The target is the antitoxin Xre/MbcA/ParS-like toxin-binding domain-containing protein.

Target sequence: MSTAAAPKSRKPSPRPARLAAVADKDPQTWRAAERAQFLIDTVGGVNVLARTLGVSPSQPSRWRSGKEVPSAEVAARLLDLDHVLALAVQSWHPKVVMDWMTTANGFLEGARPLDVLREHGSAEVIDALKATLSGAYA

Starting minibinder sequence: QFSNEDYLTAWEAVFEGKLGDISLEEVFKVAKKYGISEEKLKKNKKKMEKYLEKGDYVNFLRVIILTSEDFYKALSIIAEILKKR

Computed backbone of the complex, before any changes:
Amino acid sequence: MSTAAAPKSRKPSPRPARLAAVADKDPQTWRAAERAQFLIDTVGGVNVLARTLGVSPSQPSRWRSGKEVPSAEVAARLLDLDHVLALAVQSWHPKVVMDWMTTANGFLEGARPLDVLREHGSAEVIDALKATLSGAYA
Amino acid sequence: QFSNEDYLTAWEAVFEGKLGDISLEEVFKVAKKYGISEEKLKKNKKKMEKYLEKGDYVNFLRVIILTSEDFYKALSIIAEILKKR
């Protein structure tokens, strides 16, 4: 048995349950704004998200406010990050999630999940996350 | 053509793995309707097949986004497939 369990915090699902707040706006604007806000909150700030995605610091705020729709390549990176973070926050506080994302990981042969995500998309990172959550070890 | 609710439903279906037993033939038919060239679709066919076989619908959508070069178009393709069911 490992150490005594620390309290586990489960966050509400990050998935949007409704469209009411933005129903009369451009649908692409709504999707970018809501997902951008979730990602900003989870990674710990607009500047952190911009660095994570490799975009200018102004872009996450513009997505959040609905003033800009990301390009397809940036949208794919947003989707990758959303995929991993939306799963991880069901079990961990955002700070724990980000520590996991930036720490060398044995399931990824010593790579950091965030680096693998950037280079290869989310599939291997999701596998590593599920292994970690199931109690497996590297 | 699609409401905000339709797009939200498609998004949720992708993330929850609730796309059913979609076929790549159906995806290509709908994608061509949205103006994506057959050459682009064939170039990405193996990646799409891999993710569908794994049930990794988020990465499947990712390939469609990059193939269509348009996030909205990609999500519309998924929404149309779901509405036909």
């Amino acid at each position: 048995m490992s150490t005594a369990a620390a309290p586990k915090s489960r966050k509400p699902s990050p998935r949007p349950a409704r469209l009411a707040a933005v129903a009369d706006k451009d649908p692409q604007t709504w999707r970018a704004a809501e997902r951008a806000q979730f990602l900003i909150d989870t990674v710990g700030g607009v500047n952190v998200l911009a660095r994570t995605l490799g975009v200018s610091p102004s872009q996450p705020s513009r997505w959040r406010s609905g003033k800009e729709v990301p390009s397809a390549e940036v949208a794919a990176r947003l989707l990758d990050l959303d995929h991993v973070l939306a799963l991880a926050v069901q079990s961990w506080h955002p700070k724990v999630v980000m520590d996991w994302m930036t720490t060398a990981n044995g399931f990824l042969e010593g790579a950091r999940p965030l680096d693998v995500l950037r280079e290869h998309g989310s599939a291997e990172v999701i596998d590593a996350l599920k292994a970690t959550l199931s109690g497996a070890y590297a | 053509q699609f409401s905000n609710e339709d797009y939200l439903t498609a998004w949720e279906a992708v993330f929850e793995g609730k796309l059913g037993d979609i076929s790549l033939e159906e995806v290509f038919k709908v994608a061509k309707k949205y103006g994506i060239s057959e050459e682009k679709l064939k170039k990405n066919k193996k990646k799409m097949e891999k993710y569908l076989e794994k049930g990794d619908y988020v990465n499947f959508l990712r390939v469609i986004i990059l193939t269509s070069e348009d996030f909205y178009k990609a999500l519309s393709i998924i929404a149309e497939i779901l509405k036909k069911r």

All structures here are computed, and every verdict on binding is a prediction drawn from them, not a measurement.

What does W11->R do in the binder's first helix, where the tryptophan rests against target residues R31, R35 and L79?

The variant is predicted to bind worse than the starting design, which remains the current lead. It cannot be placed reliably on the target. The likely reason is that arginine gives up a broad nonpolar face and brings a positive charge close to two target arginines.

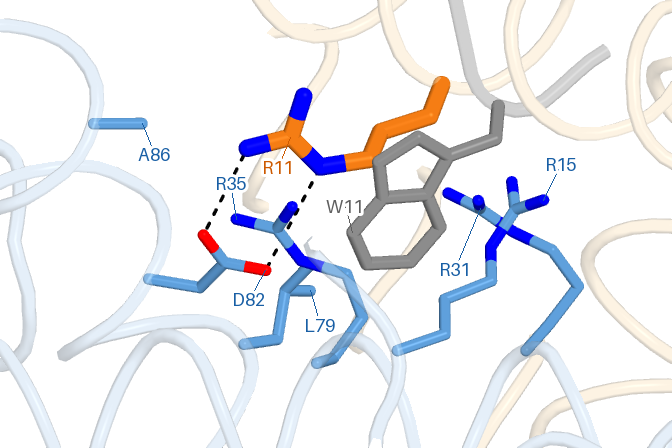
W11->R, with the old side chain in gray, the new one in orange, and target residues including R31, R35 and L79 in blue. Throughout, dashed lines are the polar contacts of just the one model drawn; a bond that most other predictions lack is treated as absent in the text.

How does Y72->L fare in helix 5, where the tyrosine contacts the target's Q28?

It is expected to enhance affinity greatly, and the variant becomes the current lead. The binder shifts, and L72 settles against target W30 and V69. Binder F71 also reaches W30, while binder N4 meets target R31 and hydrogen-bonds to its backbone. A side chain smaller than an aromatic ring probably lets this region seat more comfortably.

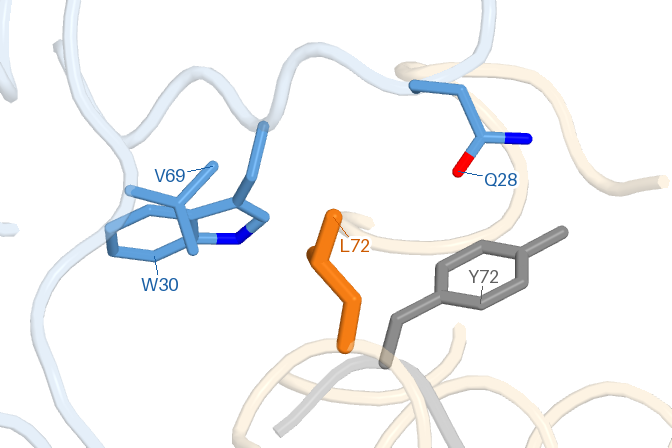
Y72->L beside target residues Q28, W30 and V69.

Binder L75, also in helix 5, only grazes target W30. What comes of L75->F?

Predicted binding is much worse than for the current lead, and no dependable complex emerges. The larger, stiffer ring may crowd the area around W30, although so light an original contact says little about the cause.

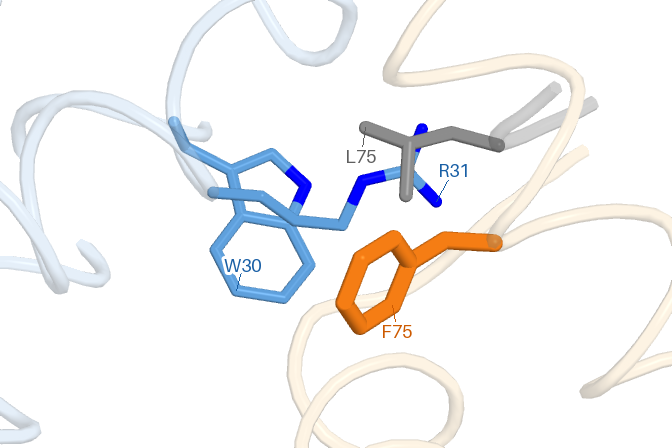
L75->F with target residues W30 and R31.

What about L61->F + I65->F + L66->P, all in helix 4?

In the current lead, L61 touches target L79, I65 touches target A72, and L66 lies against target E73 and A76. The combination is expected to reduce affinity sharply, and the binder's position becomes uncertain. Proline can disrupt a helix, and two new rings may overfill a close fit, but their effects cannot be separated here.

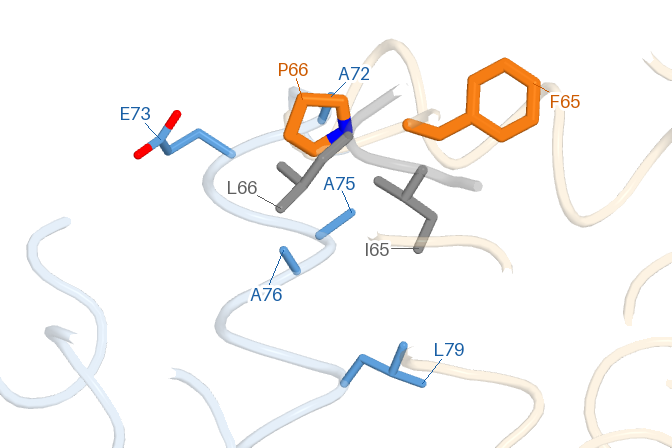
L66->P + I65->F, overlaid on the current lead's pose, with target residues A72, E73, A76 and L79.

Does S3->Y matter, at a loop position where the binder's serine just brushes target P27?

Predicted affinity stays about the same, and the substitution is not kept. The tyrosine finds no lasting partner, and binder N4 loses its hydrogen bond to the backbone of target R31. The ring seems to add nothing at this edge of the interface.

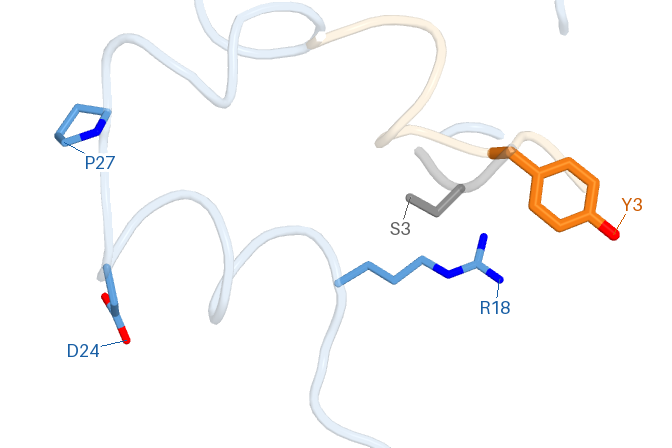
S3->Y near target residues R18, D24 and P27.

What happens with Q1->N + N4->T + R62->K?

At the binder's tip, Q1 lightly touches target Q28. N4 in helix 1 contacts target R31 and bonds to its backbone, while R62 in helix 4 lies against target L79 and forms a salt bridge with D80. This variant is predicted to bind much worse. N1 has no stable contact, T4 only skims target A23 and D24, and K62 keeps the salt bridge but trades target L79 for A76. Target W30 gains binder L8 and loses F71 and L72. Looser packing at both patches may be responsible, with no single substitution clearly at fault.

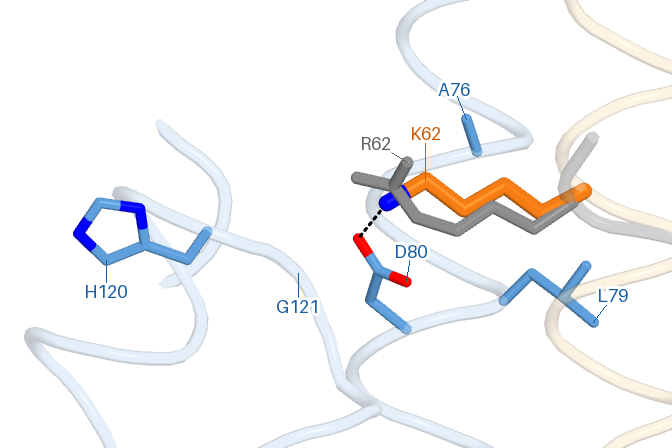
R62->K among target residues including A76, L79 and D80.

Binder T9 in helix 1 has no regular contact with the target. What is the effect of T9->I?

It is expected to reduce affinity. Isoleucine has no steady partner either, yet contacts change elsewhere: binder Y7 gains target R31, binder N4 loses its backbone hydrogen bond, and binder F71 leaves target W30 and V69. The effect appears indirect, and the contacts do not show how it arises.

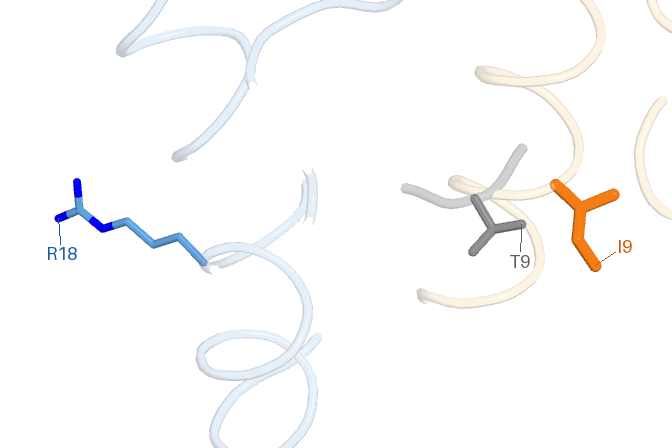
T9->I with target residue R18.

How does L72->F compare with the leucine, which sits against target W30 and V69?

The model predicts far worse binding. F72 holds on to W30 but not V69, and the binder shifts, separating its N4 from target R31 and its F71 from V69. Since both phenylalanine and tyrosine trail leucine by a wide margin, ring bulk or shape is a likelier problem than the tyrosine hydroxyl.

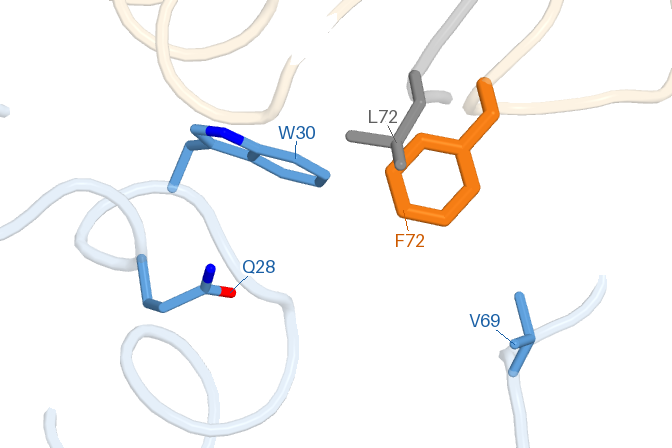
L72->F beside target residues Q28, W30 and V69.

What does N4->E do, given that the asparagine touches target R31 and hydrogen-bonds to its backbone?

The variant is predicted to bind worse. In a shifted arrangement, E4 rests on target W30 and forms no salt bridge with R31. Binder F71 loses target V69, and binder L72 loses W30. Asparagine's short amide, able both to donate and to accept hydrogen bonds, may suit the target backbone better than a longer carboxylate.

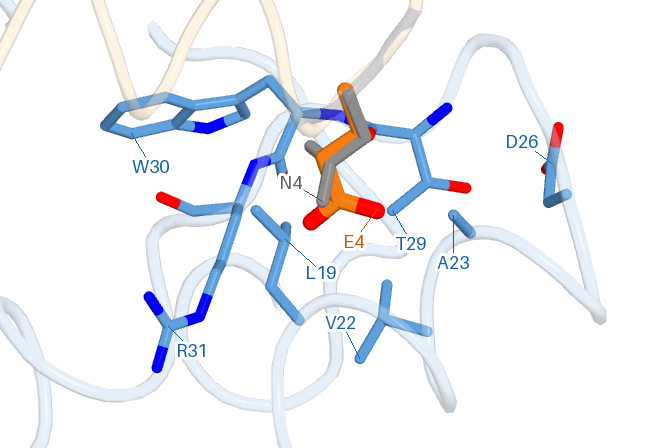
N4->E, with the earlier binder overlaid on the new pose, near target residues including A23, W30 and R31.

Binder Y7 in helix 1 makes glancing contact with target P27, T29 and W30. How does Y7->I turn out?

A large reduction in affinity is expected. Isoleucine makes no persistent contact, and the hydrogen bond from binder N4 to target R31 disappears. The tyrosine may help position helix 1, but these small contact changes do not explain so large an effect.

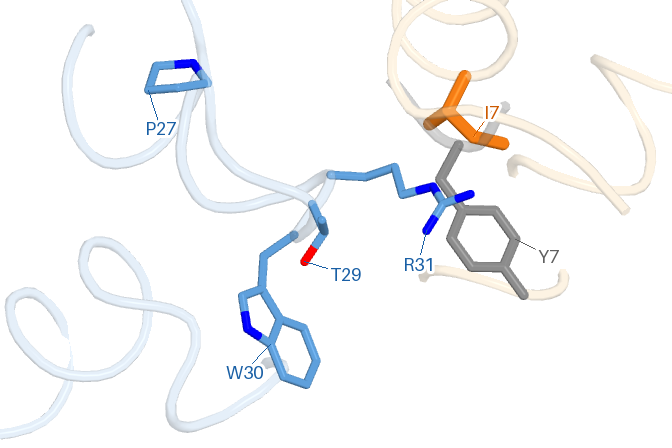
Y7->I with target residues P27, T29, W30 and R31.

What follows from F15->W + N59->K + D70->Y?

F15 in helix 1 nestles against target L79, D82 and H83, N59 in helix 4 hydrogen-bonds to target S122, and the loop residue D70 grazes target A72. Together the substitutions are predicted to make binding much worse, leaving no trustworthy placement. Tryptophan may be too large for its site, or lysine may break the hydrogen bond, and a cost from Y70 cannot be excluded.

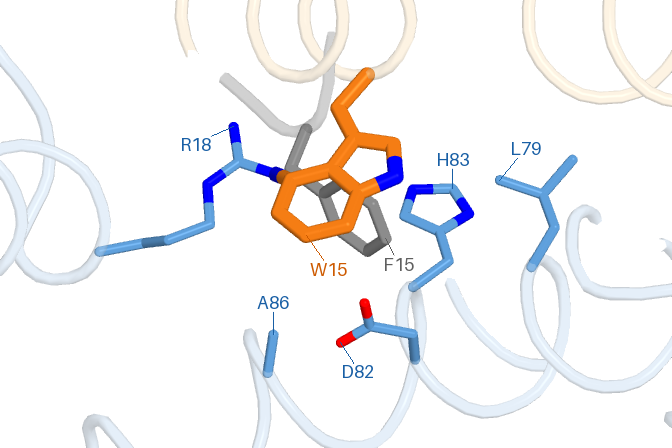
F15->W among target residues including L79, D82 and H83.

And what of Q1->I + F71->E + L72->N?

Q1 brushes target Q28. In helix 5, F71 contacts target W30, V69, P70 and A75, and L72 shares W30 and V69. The variant is predicted to bind better and becomes the current lead, carrying all three substitutions forward.

The binder shifts, and E71 forms salt bridges with target R31 and R35 while still touching A75. N72 lies against target Q28 and hydrogen-bonds to R31, whereas I1 has no steady partner. Binder Y7, L8 and L75 pick up target P27, W30 and R31 respectively, and binder N4 lets go of R31. Polar partners for the target's arginines plausibly explain the gain, though no substitution is tested alone.

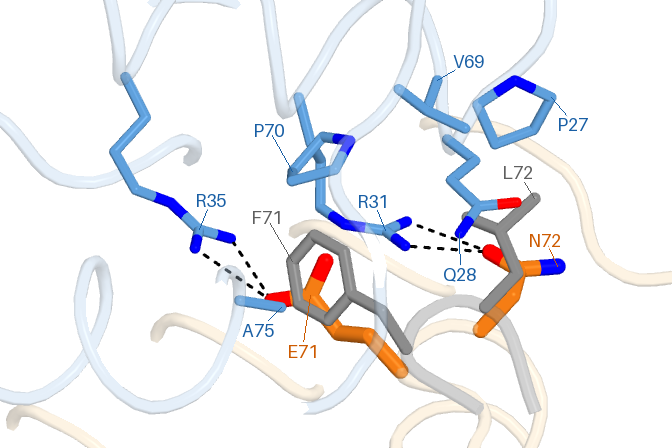
F71->E + L72->N with target residues including Q28, R31, R35 and A75.

How does this lead respond to Y51->H + V58->Q + R62->K?

Y51 in helix 3 skims target A123. In helix 4, V58 touches target L79 and H83, while R62 lies along target A76 and L79 and pairs with D80. Affinity is expected to fall steeply. H51 has no stable contact, Q58 retains only H83, and K62 keeps A76 and the D80 salt bridge. Both helix 4 substitutions give up L79, which suggests that covering this leucine matters, though the loss cannot be pinned on one change.

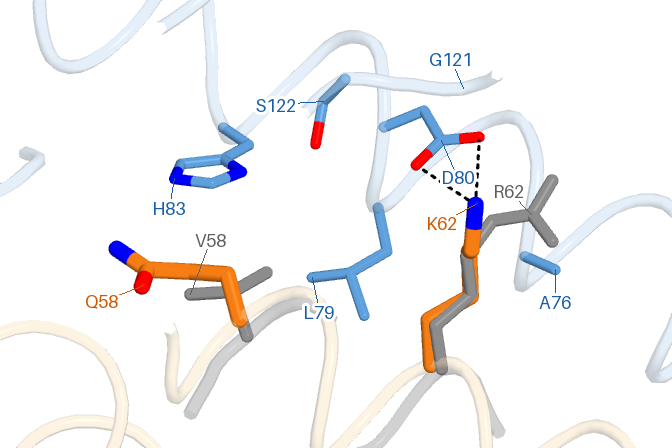
R62->K + V58->Q with target residues including A76, L79, D80 and H83.

What does R62->F do on its own, replacing the arginine that spans target A76, L79 and D80?

It is predicted to bind far worse, and the model settles on no convincing arrangement. Phenylalanine offers nonpolar surface but cannot form a salt bridge, so it probably leaves D80 without its charged partner.

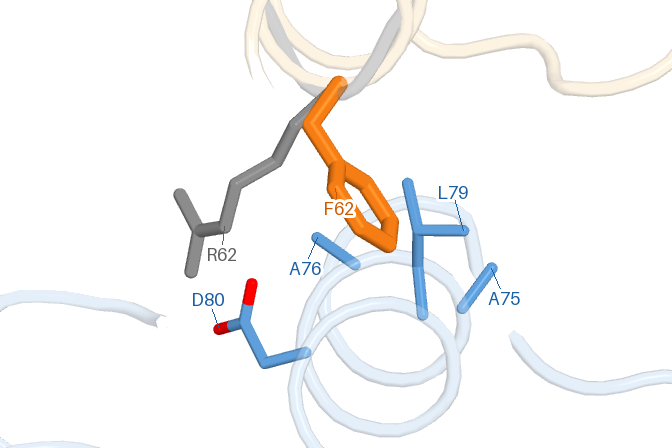
R62->F, overlaid on the current lead's pose, with target residues A75, A76, L79 and D80.

Next door, binder L61 contacts target L79. What is the result of L61->W?

The substitution is expected to reduce affinity greatly, and no new contacts can be assigned with confidence. Binder W11, F15, V58 and R62 already surround L79, so there may be no room for another bulky ring.

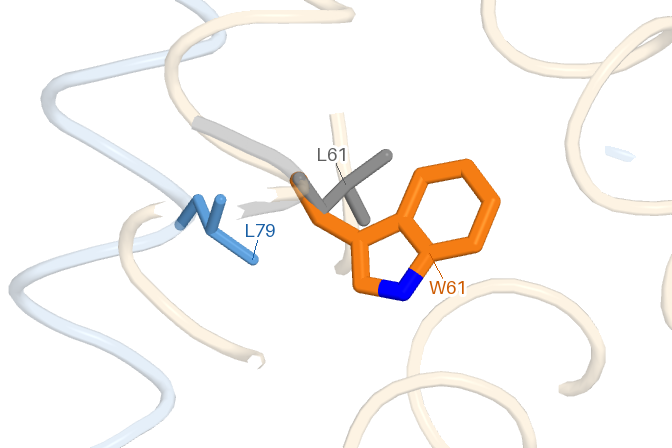
L61->W beside target residue L79.

How does F15->E play out where the phenylalanine meets target L79, D82 and H83?

Much worse binding is predicted, with the binder's placement unresolved. Glutamate removes the ring covering L79 and would put a negative charge near D82, so lost packing and repulsion could both contribute.

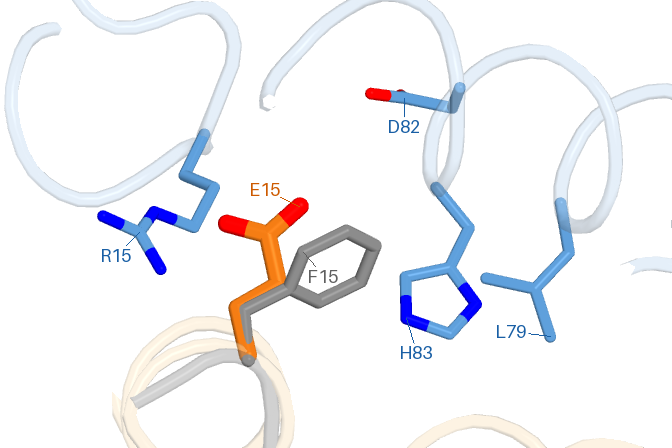
F15->E, overlaid on the current lead's pose, with target residues R15, L79, D82 and H83.

What happens when W11->Y + L61->Y + R62->F are made together?

All three original residues touch target L79, with W11 also reaching target R35, and R62 reaching target A76 and D80. The variant is predicted to bind much worse and yields no reliable complex. R62->F has a large cost by itself and could account for this, so little can be concluded about the tyrosines.

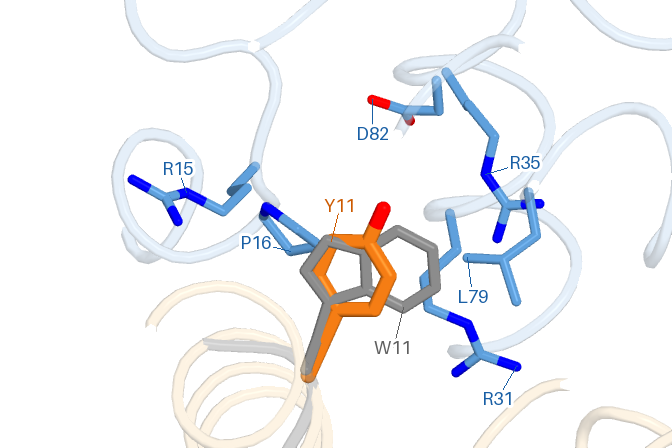
W11->Y, overlaid on the current lead's pose, with target residues including R31, R35 and L79.

What about R62->V, which puts a short, branched side chain where arginine contacts target A76, L79 and D80?

A steep reduction in affinity is expected, and the binding arrangement is unclear. Valine has neither arginine's charge nor its reach. With both a small and a large nonpolar replacement faring poorly, the position seems to need a long, positively charged side chain.

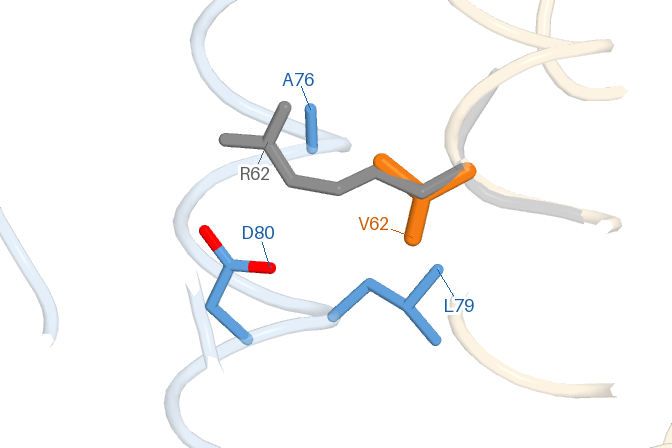
R62->V, overlaid on the current lead's pose, with target residues A76, L79 and D80.

Binder E71 forms salt bridges with target R31 and R35 and touches target A75. What does E71->K do?

This variant is predicted to bind far worse and cannot be positioned with any certainty. Reversing the charge probably turns attraction to the two arginines into repulsion. That supports a role for glutamate in the current lead, without showing that it alone produces the earlier gain.

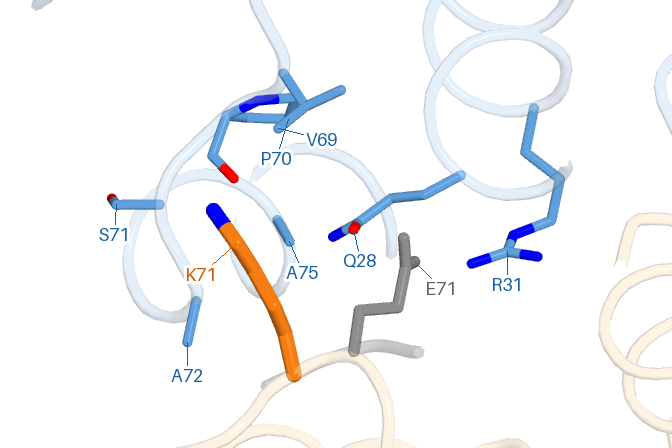
E71->K, overlaid on the current lead's pose, with target residues including Q28, R31 and A75.

Which design comes out best overall?

It is the starting design with Q1->I + F71->E + Y72->N, position 72 having passed through leucine on the way. It is predicted to bind far better than the start, and its interface is modelled with confidence.

Final sequence: IFSNEDYLTAWEAVFEGKLGDISLEEVFKVAKKYGISEEKLKKNKKKMEKYLEKGDYVNFLRVIILTSEDENKALSIIAEILKKR

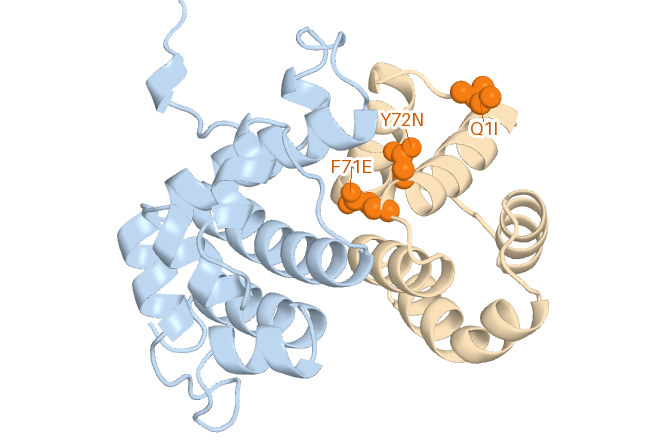
The whole final complex, with the target in pale blue, the binder in pale orange, and the side chains that differ from the start as orange spheres.

So what does this target want from a binder?

The predictions favor a closely fitted nonpolar cluster around target L79, with aromatic W11 and F15 from the binder's first helix and aliphatic V58 and L61 from its fourth. They favor arginine at binder position 62, where it both covers L79 and pairs with target D80. Lysine, tried only alongside other substitutions, keeps the salt bridge but loses L79. On the flanks, binder I65 and L66 cover target A72, E73 and A76, and binder N59 hydrogen-bonds to target S122.

Facing target R31 and R35, the best predicted design uses an acidic residue at binder position 71, a small polar one at 72 and leucine at 75. In helix 1 it keeps N4, now bonded to the backbone of target A23 and K25, with Y7 against target P27 and L8 against target W30.

On the binder, the predictions argue against positive charge at 11 or 71, glutamate at 4 or 15, nonpolar replacements at 62, and aromatic rings at 61, 72 or 75. Proline within helix 4 is suspect too, though it appears only in combination. Even positions with little direct contact deserve care, since isoleucine at either 7 or 9 is expected to reduce affinity.